Engineer: A tryptophan sits in a loop at this site, alongside strands bearing methionines and a phenylalanine. The target is a glyoxalase/fosfomycin resistance/dioxygenase domain-containing protein, and the binder is a nanobody, numbered sequentially rather than by an antibody scheme.

Target sequence: MQHLSNWIEIPVKDLPRAKKFYAQLFKAEFFDMKMGPLQYALFPTKDQYNSGALVQGDGYEPAQNGLLVYLNGGDDLNDILKQVKKSGGKVVMDKTFMGEEAGHVGIFIDTEGNRLGLQSMK

Starting binder: QVQLVESGGGMVQPGGSLRLSCAASGFTLSDKQNSWVRRAPGKGPEWVSTIMQDGSTKNYADSVKGRFTISRDNAKNTLYLQMNSLKPEDTALYYCAAYTYPFQKFHWGQGTQVTVSS

Predicted starting complex, target first:
Amino acid sequence: MQHLSNWIEIPVKDLPRAKKFYAQLFKAEFFDMKMGPLQYALFPTKDQYNSGALVQGDGYEPAQNGLLVYLNGGDDLNDILKQVKKSGGKVVMDKTFMGEEAGHVGIFIDTEGNRLGLQSMK
Amino acid sequence: QVQLVESGGGMVQPGGSLRLSCAASGFTLSDKQNSWVRRAPGKGPEWVSTIMQDGSTKNYADSVKGRFTISRDNAKNTLYLQMNSLKPEDTALYYCAAYTYPFQKFHWGQGTQVTVSS
């Protein structure tokens, strides 16, 4: 198993709002689709859309508690945290050094009310 | 050696029709969900339609409902998109895609250009 996670779904209440927020954080051009009553916006990876999606619909409720996913913070997660503040999210843990092997972490609340982590080596 | 090859694009007047084809090789289309996706100039990808493995469960974007019809010929392993009442906003590069839930392997074609203009 190369990674624990094969696919991540982030629940949203307002898909256009969430797309704008996450596009600003990760410079993402989403692939939108519907599956019955559910609306998806898939995060791009190199040449694929195989990491995860924003999902709106029944059963997809944002929450600040429960599962915590640490997203890829790029080269320096502080660039993302600064954008979180500008884009209507909230930083709840500023960039924090965790050691030379773990690098840095941070935690934010998105525009939908989800709590998510970030990790980067710098 | 998985491959998807789109064809049937071209230039057409508003109100016209086109039929796109997507030939698959190296796998069976009916084992997967199949979609048409389009990318207009300067814009990101826009999902158009999906046909499920059963061949009868179909979904469409609101912008194309009633004008576009997705279908699949399992004997020819080919996906189709019948596009009627075409509008200038339908101008885009049209891709076919095959995938399963969860979306771990997303196979794309190279696209076929559709241009709707007077």
């Amino acid at each position: 198993m190369q990674h624990l996670s094969n696919w991540i779904e982030i629940p949203v209440k307002d898909l256009p709002r969430a797309k704008k927020f996450y596009a600003q954080l990760f410079k993402a051009e989403f692939f939108d689709m519907k599956m019955g009553p559910l609306q998806y916006a898939l995060f791009p990876t190199k040449d694929q859309y195989n990491s995860g999606a924003l999902v709106q619909g029944d059963g997809y409720e944002p929450a600040q508690n429960g599962l915590l996913v640490y997203l890829n913070g790029g080269d320096d997660l502080n660039d993302i945290l600064k954008q979180v503040k500008k884009s209507g999210g909230k930083v709840v843990m500023d960039k924090t050094f965790m050691g030379e092997e773990a690098g840095h972490v941070g935690i934010f609340i998105d525009t939908e009310g989800n709590r998510l982590g970030l990790q980067s080596m710098k | 050696q998985v491959q998807l090859v789109e064809s049937g694009g071209g230039m057409v007047q508003p109100g016209g029709s086109l039929r796109l084809s997507c030939a698959a090789s190296g796998f069976t289309l009916s084992d997967k969900q199949n979609s048409w996706v389009r990318r207009a100039p300067g814009k990101g990808p826009e999902w158009v339609s999906t046909i499920m493995q059963d061949g009868s469960t179909k979904n469409y974007a609101d912008s194309v409902k009633g004008r576009f019809t997705i279908s699949r010929d399992n004997a020819k392993n080919t996906l189709y998109l019948q596009m009627n009442s075409l509008k200038p906003e339908d101008t885009a590069l049209y891709y076919c895609a095959a995938y399963t839930y969860p979306f771990q392997k997303f196979h794309w074609g190279q696209g076929t250009q559709v241009t709707v203009s007077s």

Analyst: All structures and binding effects here are computed, not measured. Initially, the binder's framework residues V37, W47 and W108 surround target F31, and binder D62 forms a salt bridge with target K34. In CDR3, Y99 rests on target M33, Y101 hydrogen bonds to target E9, and P102 and F103 meet that tryptophan, target W7. Binder F106 lies against target F31 and L42.

Engineer: Can you tell me whether P102T with Q104R damages the interface?

Analyst: Yes, binding likely suffers. Binder P102 originally leans on target W7, while Q104 only grazes target N50. The variant cannot be placed reliably, so neither edit can be singled out. The starting design stays.

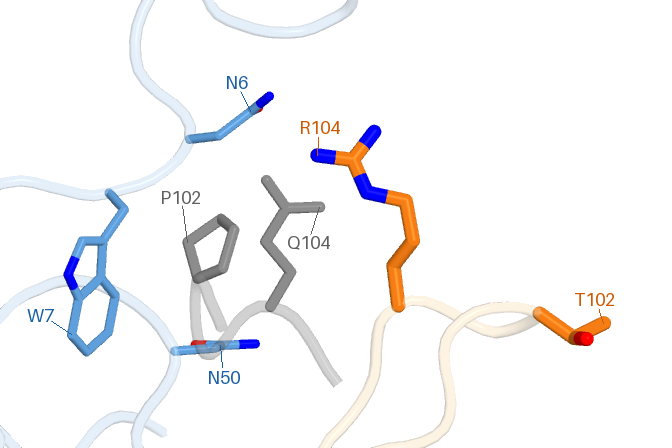
Binder Q104R and P102T are overlaid on the earlier pose, with old side chains gray, new ones orange, and target N6, W7 and N50 blue. The close-ups each come from a single predicted structure, whose polar contacts are dashed; some don't hold up in repeat predictions, and the text doesn't count them.

Engineer: What happens to binding with Y99F, F103P and K105F?

Analyst: It probably improves. Binder F99 keeps target M33 and adds M35, and P103 reaches target M33, M35 and Y40 as well as W7. A compact, rigid proline may seat CDR3 closer to this hydrophobic patch, though its effect isn't isolated. Binder K105 only brushed target Q48, and F105 has no lasting contact.

Elsewhere, binder Q33 meets target M35, and binder T50 and N59 gain hydrogen bonds to the target backbone at K34 and G36, respectively. Binder F106 loses its backbone hydrogen bond to target Q48. All three edits carry forward into the best design so far, the baseline for comparison.

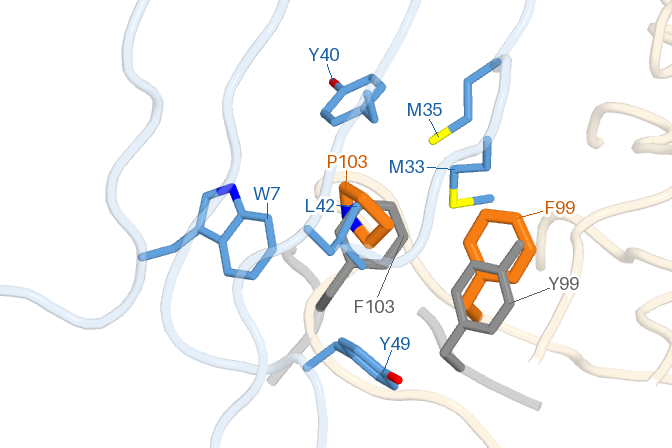
Binder F103P and Y99F appear with target W7, M33, M35 and Y40.

Engineer: True or false: Q33R, F99N and F106V make it a weaker binder.

Analyst: True, it is predicted to become much weaker. Binder Q33, F99 and F106 together cover target F31, M33, M35 and L42. No dependable pose emerges, but trading two aromatic rings for smaller side chains and adding a charge plausibly suits this greasy surface poorly.

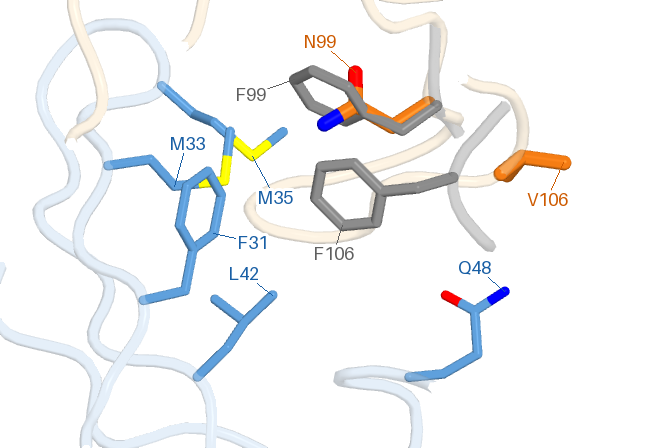
Binder F106V and F99N are overlaid on the earlier pose beside target F31, M33, M35 and L42.

Engineer: I'm thinking about M52F, Y101F and P103E. Worth it?

Analyst: Probably not; binding is predicted to fall sharply. Binder M52 and Y101 both touch target M35, and P103 nestles among methionines and aromatic rings. The new contacts are uncertain, but burying a glutamate there would probably be costly.

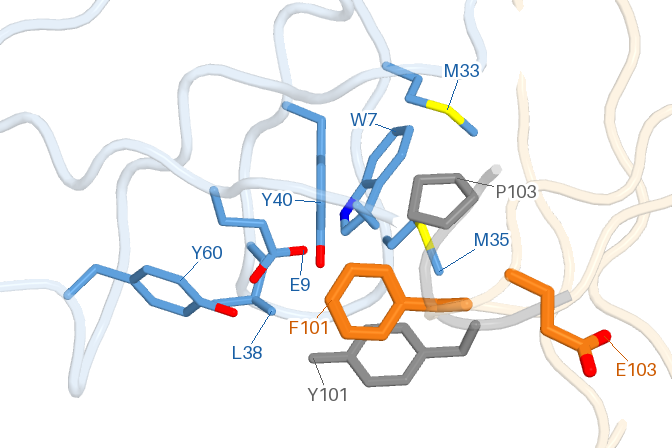
Binder P103E and Y101F are overlaid on the earlier pose beside target W7, M33, M35 and Y40.

Engineer: Do M52E, P102T and Q104R damage the interface?

Analyst: Yes, binding likely suffers badly. In the best design so far, binder Q104 hydrogen bonds to the target backbone at N6 and N50, and P102 rests on target W7. The variant's placement is unclear. Arginine may disrupt those bonds, and binder E52 would bring charge to target M35.

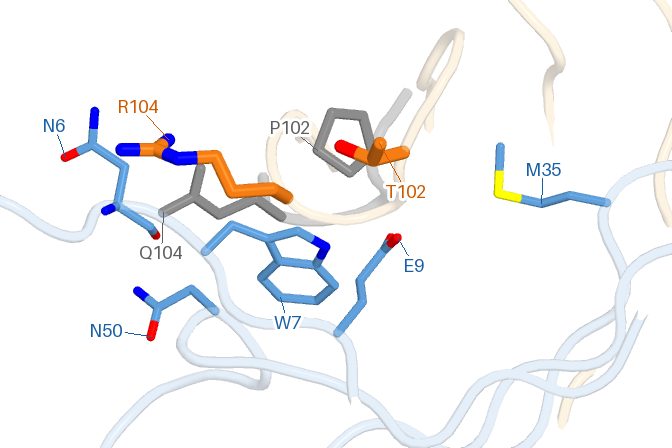
Binder Q104R and P102T appear with target N6, W7 and N50.

Engineer: What happens when the binder carries S35D, M52I and T57A?

Analyst: Binding probably deteriorates greatly. Binder S35 and T57 only skim target M33 and G36, respectively, while M52 lies on target M35. Aspartate beside a nonpolar methionine is one suspect, but there is no trustworthy pose to check.

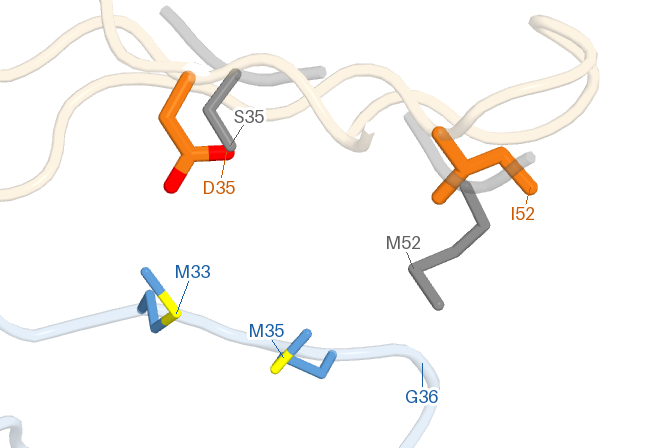
Binder M52I and S35D appear with target M33, M35 and G36.

Engineer: True or false: M52L, Y101S, P103F and F106A weaken binding.

Analyst: True, a large loss is predicted. All four original residues touch the target's hydrophobic patch, and the variant has no clear placement. Serine and alanine remove binder rings from target M35 and F31, respectively, while phenylalanine undoes the proline that may shape CDR3.

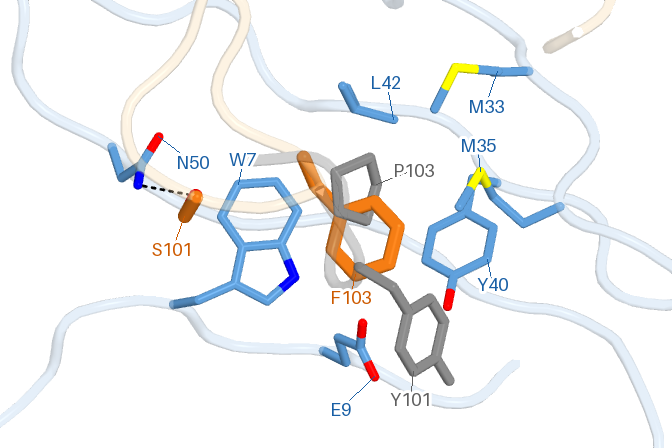
Binder P103F and Y101S appear with target W7, M33, M35 and Y40.

Engineer: How about T100M with P102S? Worth it?

Analyst: Probably not; binding is expected to fall. Binder T100 has no stable contact, and P102 sits against target W7. Either edit could alter the loop, but the new arrangement is too uncertain to explain the loss.

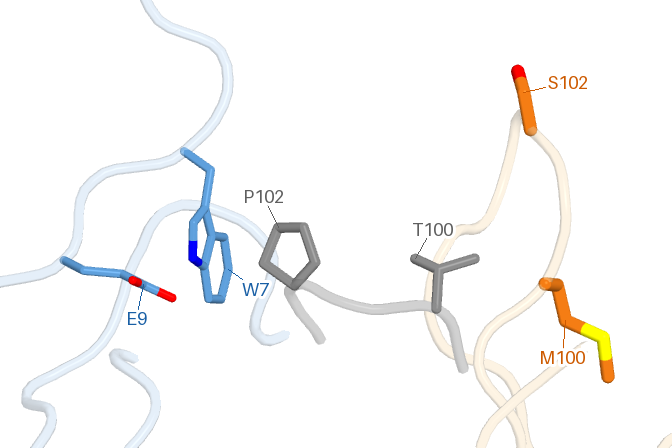
Binder P102S and T100M are overlaid on the earlier pose beside target W7 and E9.

Engineer: Would M52L with Q104K damage the interface?

Analyst: No, it likely benefits binding. Binder L52 keeps the nonpolar contact with target M35. Binder K104, like the glutamine, lies along target N6, W7 and N50, keeping the hydrogen bond to N6's backbone but losing the one to N50's. Lysine's flexible carbon chain may suit the tryptophan, although the contacts alone don't explain the gain. Both edits join the best design so far.

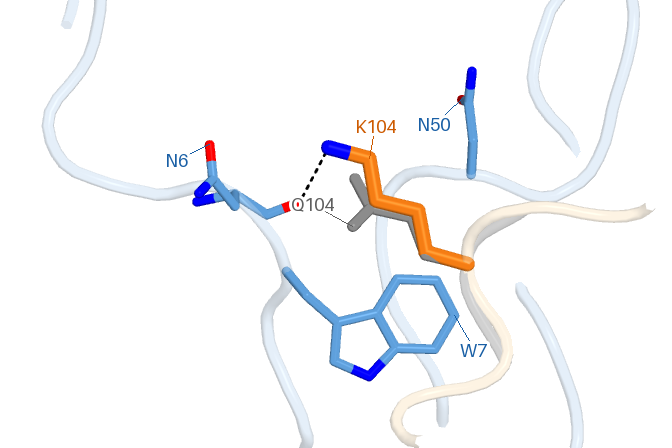
Binder Q104K appears with target N6, W7 and N50.

Engineer: What happens with L52M, P103F, K104P and F106M?

Analyst: Binding probably deteriorates severely. Binder P103 touched target W7, M33, M35 and Y40, whereas F103 merely brushes W7. Binder P104 meets target W7 and L42 but cannot donate lysine's hydrogen bond. Binder M52 hardly reaches target M35, and P102 leaves target W7. New contacts, from binder M106 to target M33 and binder F105 to target N50, apparently don't compensate.

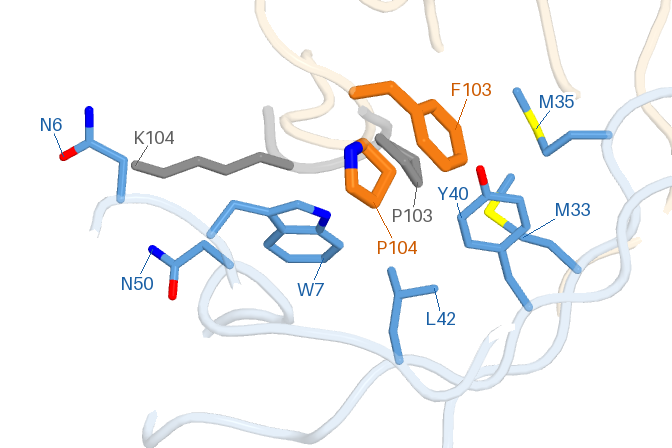
Binder P103F and K104P appear with target N6, W7, Y40 and L42.

Engineer: True or false: S35A, T57L, F99P and P102M make it weaker.

Analyst: True, it is modelled as far weaker. Binder S35 and T57 make only glancing contacts, but F99 spans target M33 and M35, and P102 meets target W7. No pose is convincing, though proline at binder position 99 removes an aromatic ring and may distort CDR3.

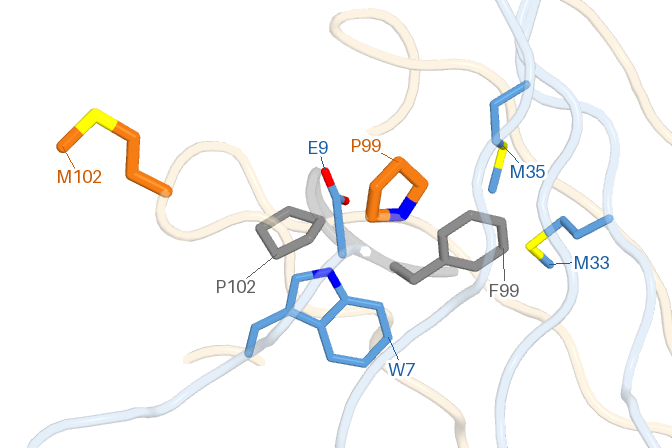
Binder F99P and P102M appear with target W7, M33 and M35.

Engineer: I'm considering Q33W, L52W and P102F. Worth it?

Analyst: Probably not; a steep drop in binding is predicted. Binder Q33 and L52 already touch target M35, as P102 does target W7. The variant's geometry is unresolved, but three bulky rings may overcrowd surfaces that already meet.

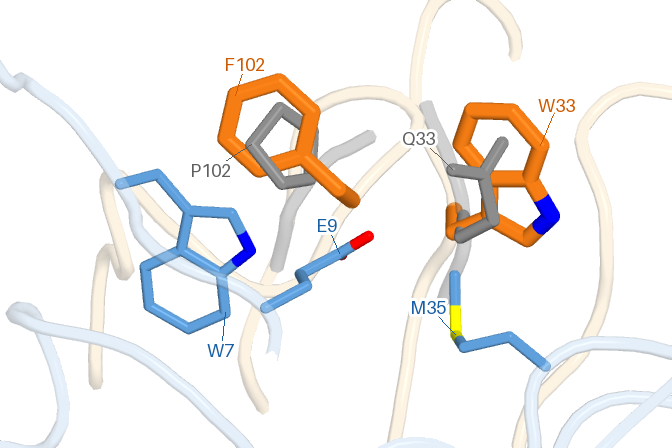
Binder Q33W and P102F appear with target W7, E9 and M35.

Engineer: Can you tell me whether L52D, K104R and F106M harm the interface?

Analyst: Yes, binding likely suffers greatly. Without a reliable pose, I can only infer why. Aspartate replaces a leucine against target M35, arginine may not fit where lysine bonds to target N6, and methionine removes a ring from target F31 and L42.

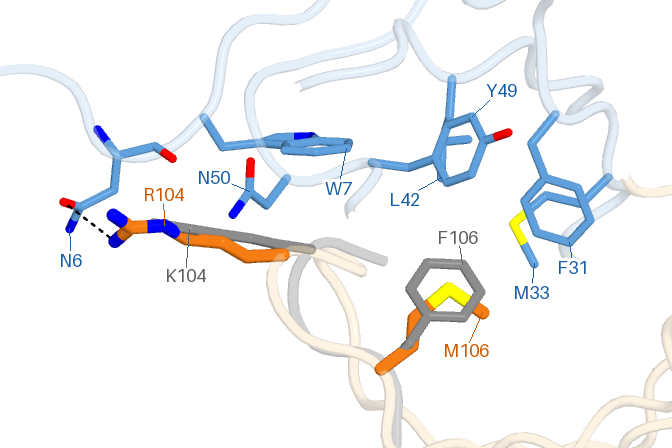
Binder K104R and F106M appear with target N6, W7, F31 and L42.

Engineer: What happens to binding with K32Y, N34L, S35V and P102T?

Analyst: It probably improves. Binder positions 32 and 34 have no persistent target contact before or after, and V35 skims target M33 as serine did. Binder T102 takes over proline's contact with target W7, so threonine is acceptable here despite appearing in earlier losing variants.

Binder P103 gains target L42, while binder Q33 and Y101 leave target M35, and Y101 loses a hydrogen bond to target Y60. That doesn't obviously explain a gain; the CDR1 edits may act through the binder's own packing. All four edits enter the best design so far.

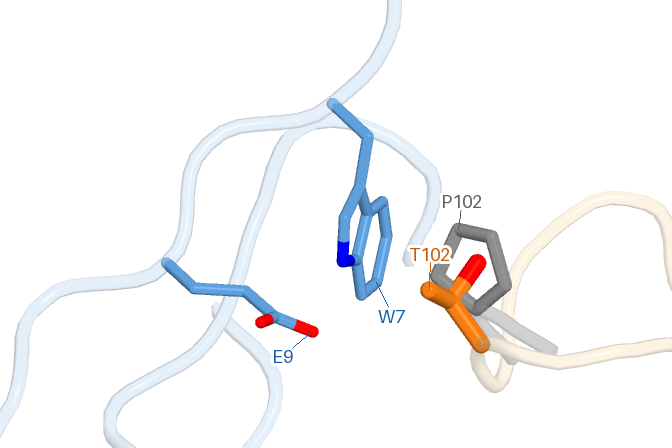
Binder P102T appears with target W7 and E9.

Engineer: True or false: P103F with K104R weakens binding.

Analyst: True, it is expected to become much weaker. Binder F103 touches the same target residues as proline: W7, M33, Y40 and L42. But R104 loses lysine's hydrogen bond and its packing on target N6, W7 and N50, while binder W47 adds target D32. The lost anchor is the likely cost, although either edit could dislodge it.

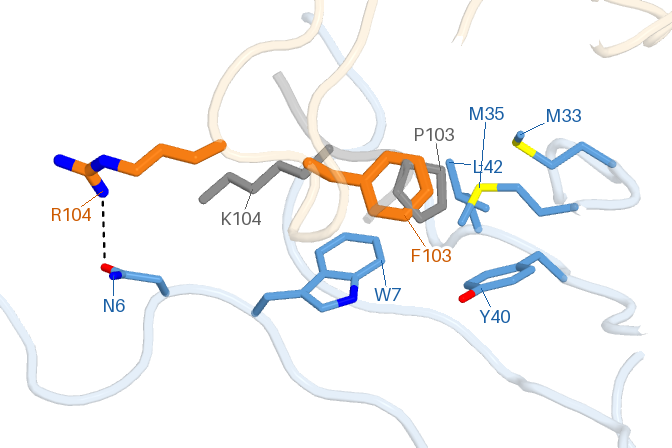
Binder P103F and K104R appear with target N6, W7, M33 and Y40, with the old binder overlaid on the new pose.

Engineer: Are T57N, N59D, T102R and K104T worth it?

Analyst: Probably not; binding is predicted to fall a long way. Binder T57 and N59 sit by target G36, and T102 and K104 by target W7. The new contacts can't be established, but aspartate cannot donate a hydrogen bond as asparagine can, and threonine is probably too short to replace lysine's bond to target N6.

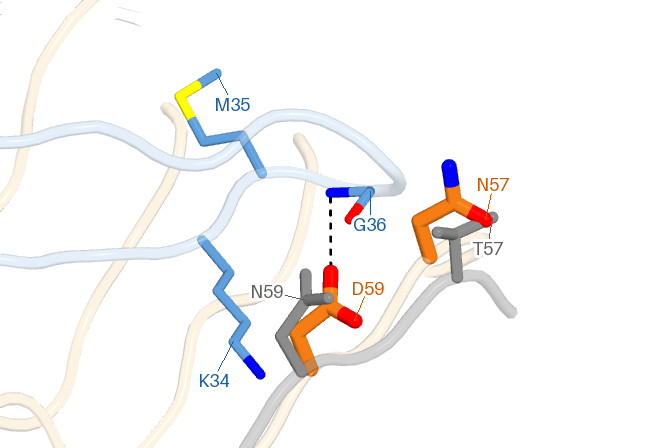
Binder N59D and T57N appear with target K34, M35 and G36.

Engineer: Do V35S, F99G and P103F damage the interface?

Analyst: Yes, binding likely suffers heavily. Binder V35 makes little contact, but F99 and P103 together cover much of the target's hydrophobic patch. The variant finds no credible pose. Glycine removes a ring, and both CDR3 edits may loosen the loop.

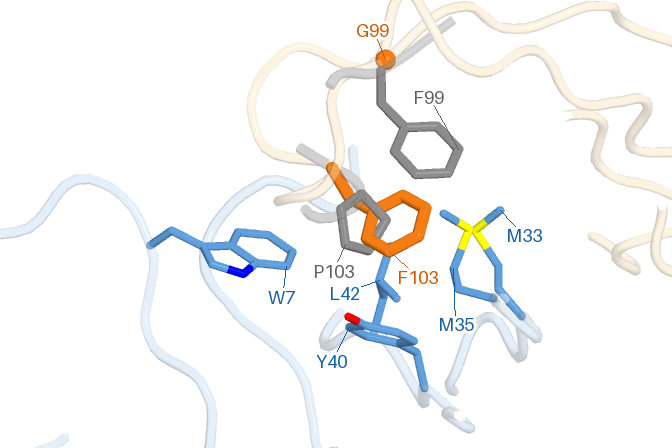
Binder P103F and F99G appear with target W7, M33, M35 and Y40.

Engineer: What happens when the binder carries T57L and N59S?

Analyst: Binding probably deteriorates sharply. Binder L57 sits more closely against target G36 than threonine did. Binder S59 keeps target K34 but loses asparagine's packing on target G36 and the hydrogen bond to its backbone. Serine is probably too short, and leucine's packing seems no substitute.

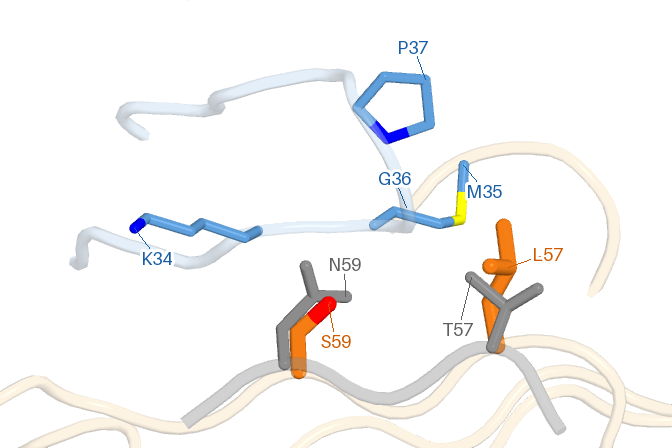
Binder N59S and T57L appear with target K34, M35, G36 and P37.

Engineer: Which design is best overall?

Analyst: The one carrying K32Y, N34L, S35V, M52L, Y99F, P102T, F103P, Q104K and K105F. It is predicted to bind far better than the start, with moderate confidence in its interface.

Final binder: QVQLVESGGGMVQPGGSLRLSCAASGFTLSDYQLVWVRRAPGKGPEWVSTILQDGSTKNYADSVKGRFTISRDNAKNTLYLQMNSLKPEDTALYYCAAFTYTPKFFHWGQGTQVTVSS

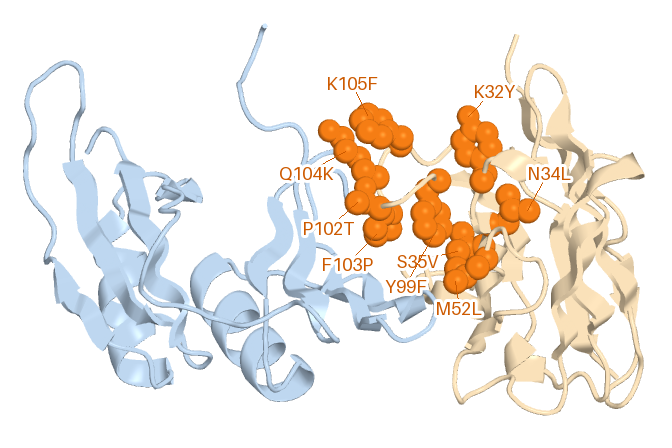
The whole final complex shows the target pale blue, the binder pale orange, and side chains that differ from the start as orange spheres.

Engineer: So what does this target want from a binder?

Analyst: The predictions favor a fitted hydrophobic center. Binder F99 and L52 cover the target's methionines, and compact P103 sits among target W7, M33, Y40 and L42, with a small residue such as T102 beside the tryptophan. The binder's framework residues V37, P45 and W47 cover target F31. Around that center, they favor hydrogen bonds to the target backbone: binder T50 to target K34, N59 to target G36, and K104 to target N6.

They disfavor acidic residues at binder positions 35, 52 and 103, crowding the center with large rings, and replacing binder N59. Variants that remove the aromatic ring at binder 99 or 106, restore phenylalanine at 103, or put arginine at 104 all fare worse. Because the edits always come in groups, these are patterns rather than isolated effects. Overall, the predictions favor snug nonpolar side chains over the methionines, flanked by polar ones able to reach the target's backbone.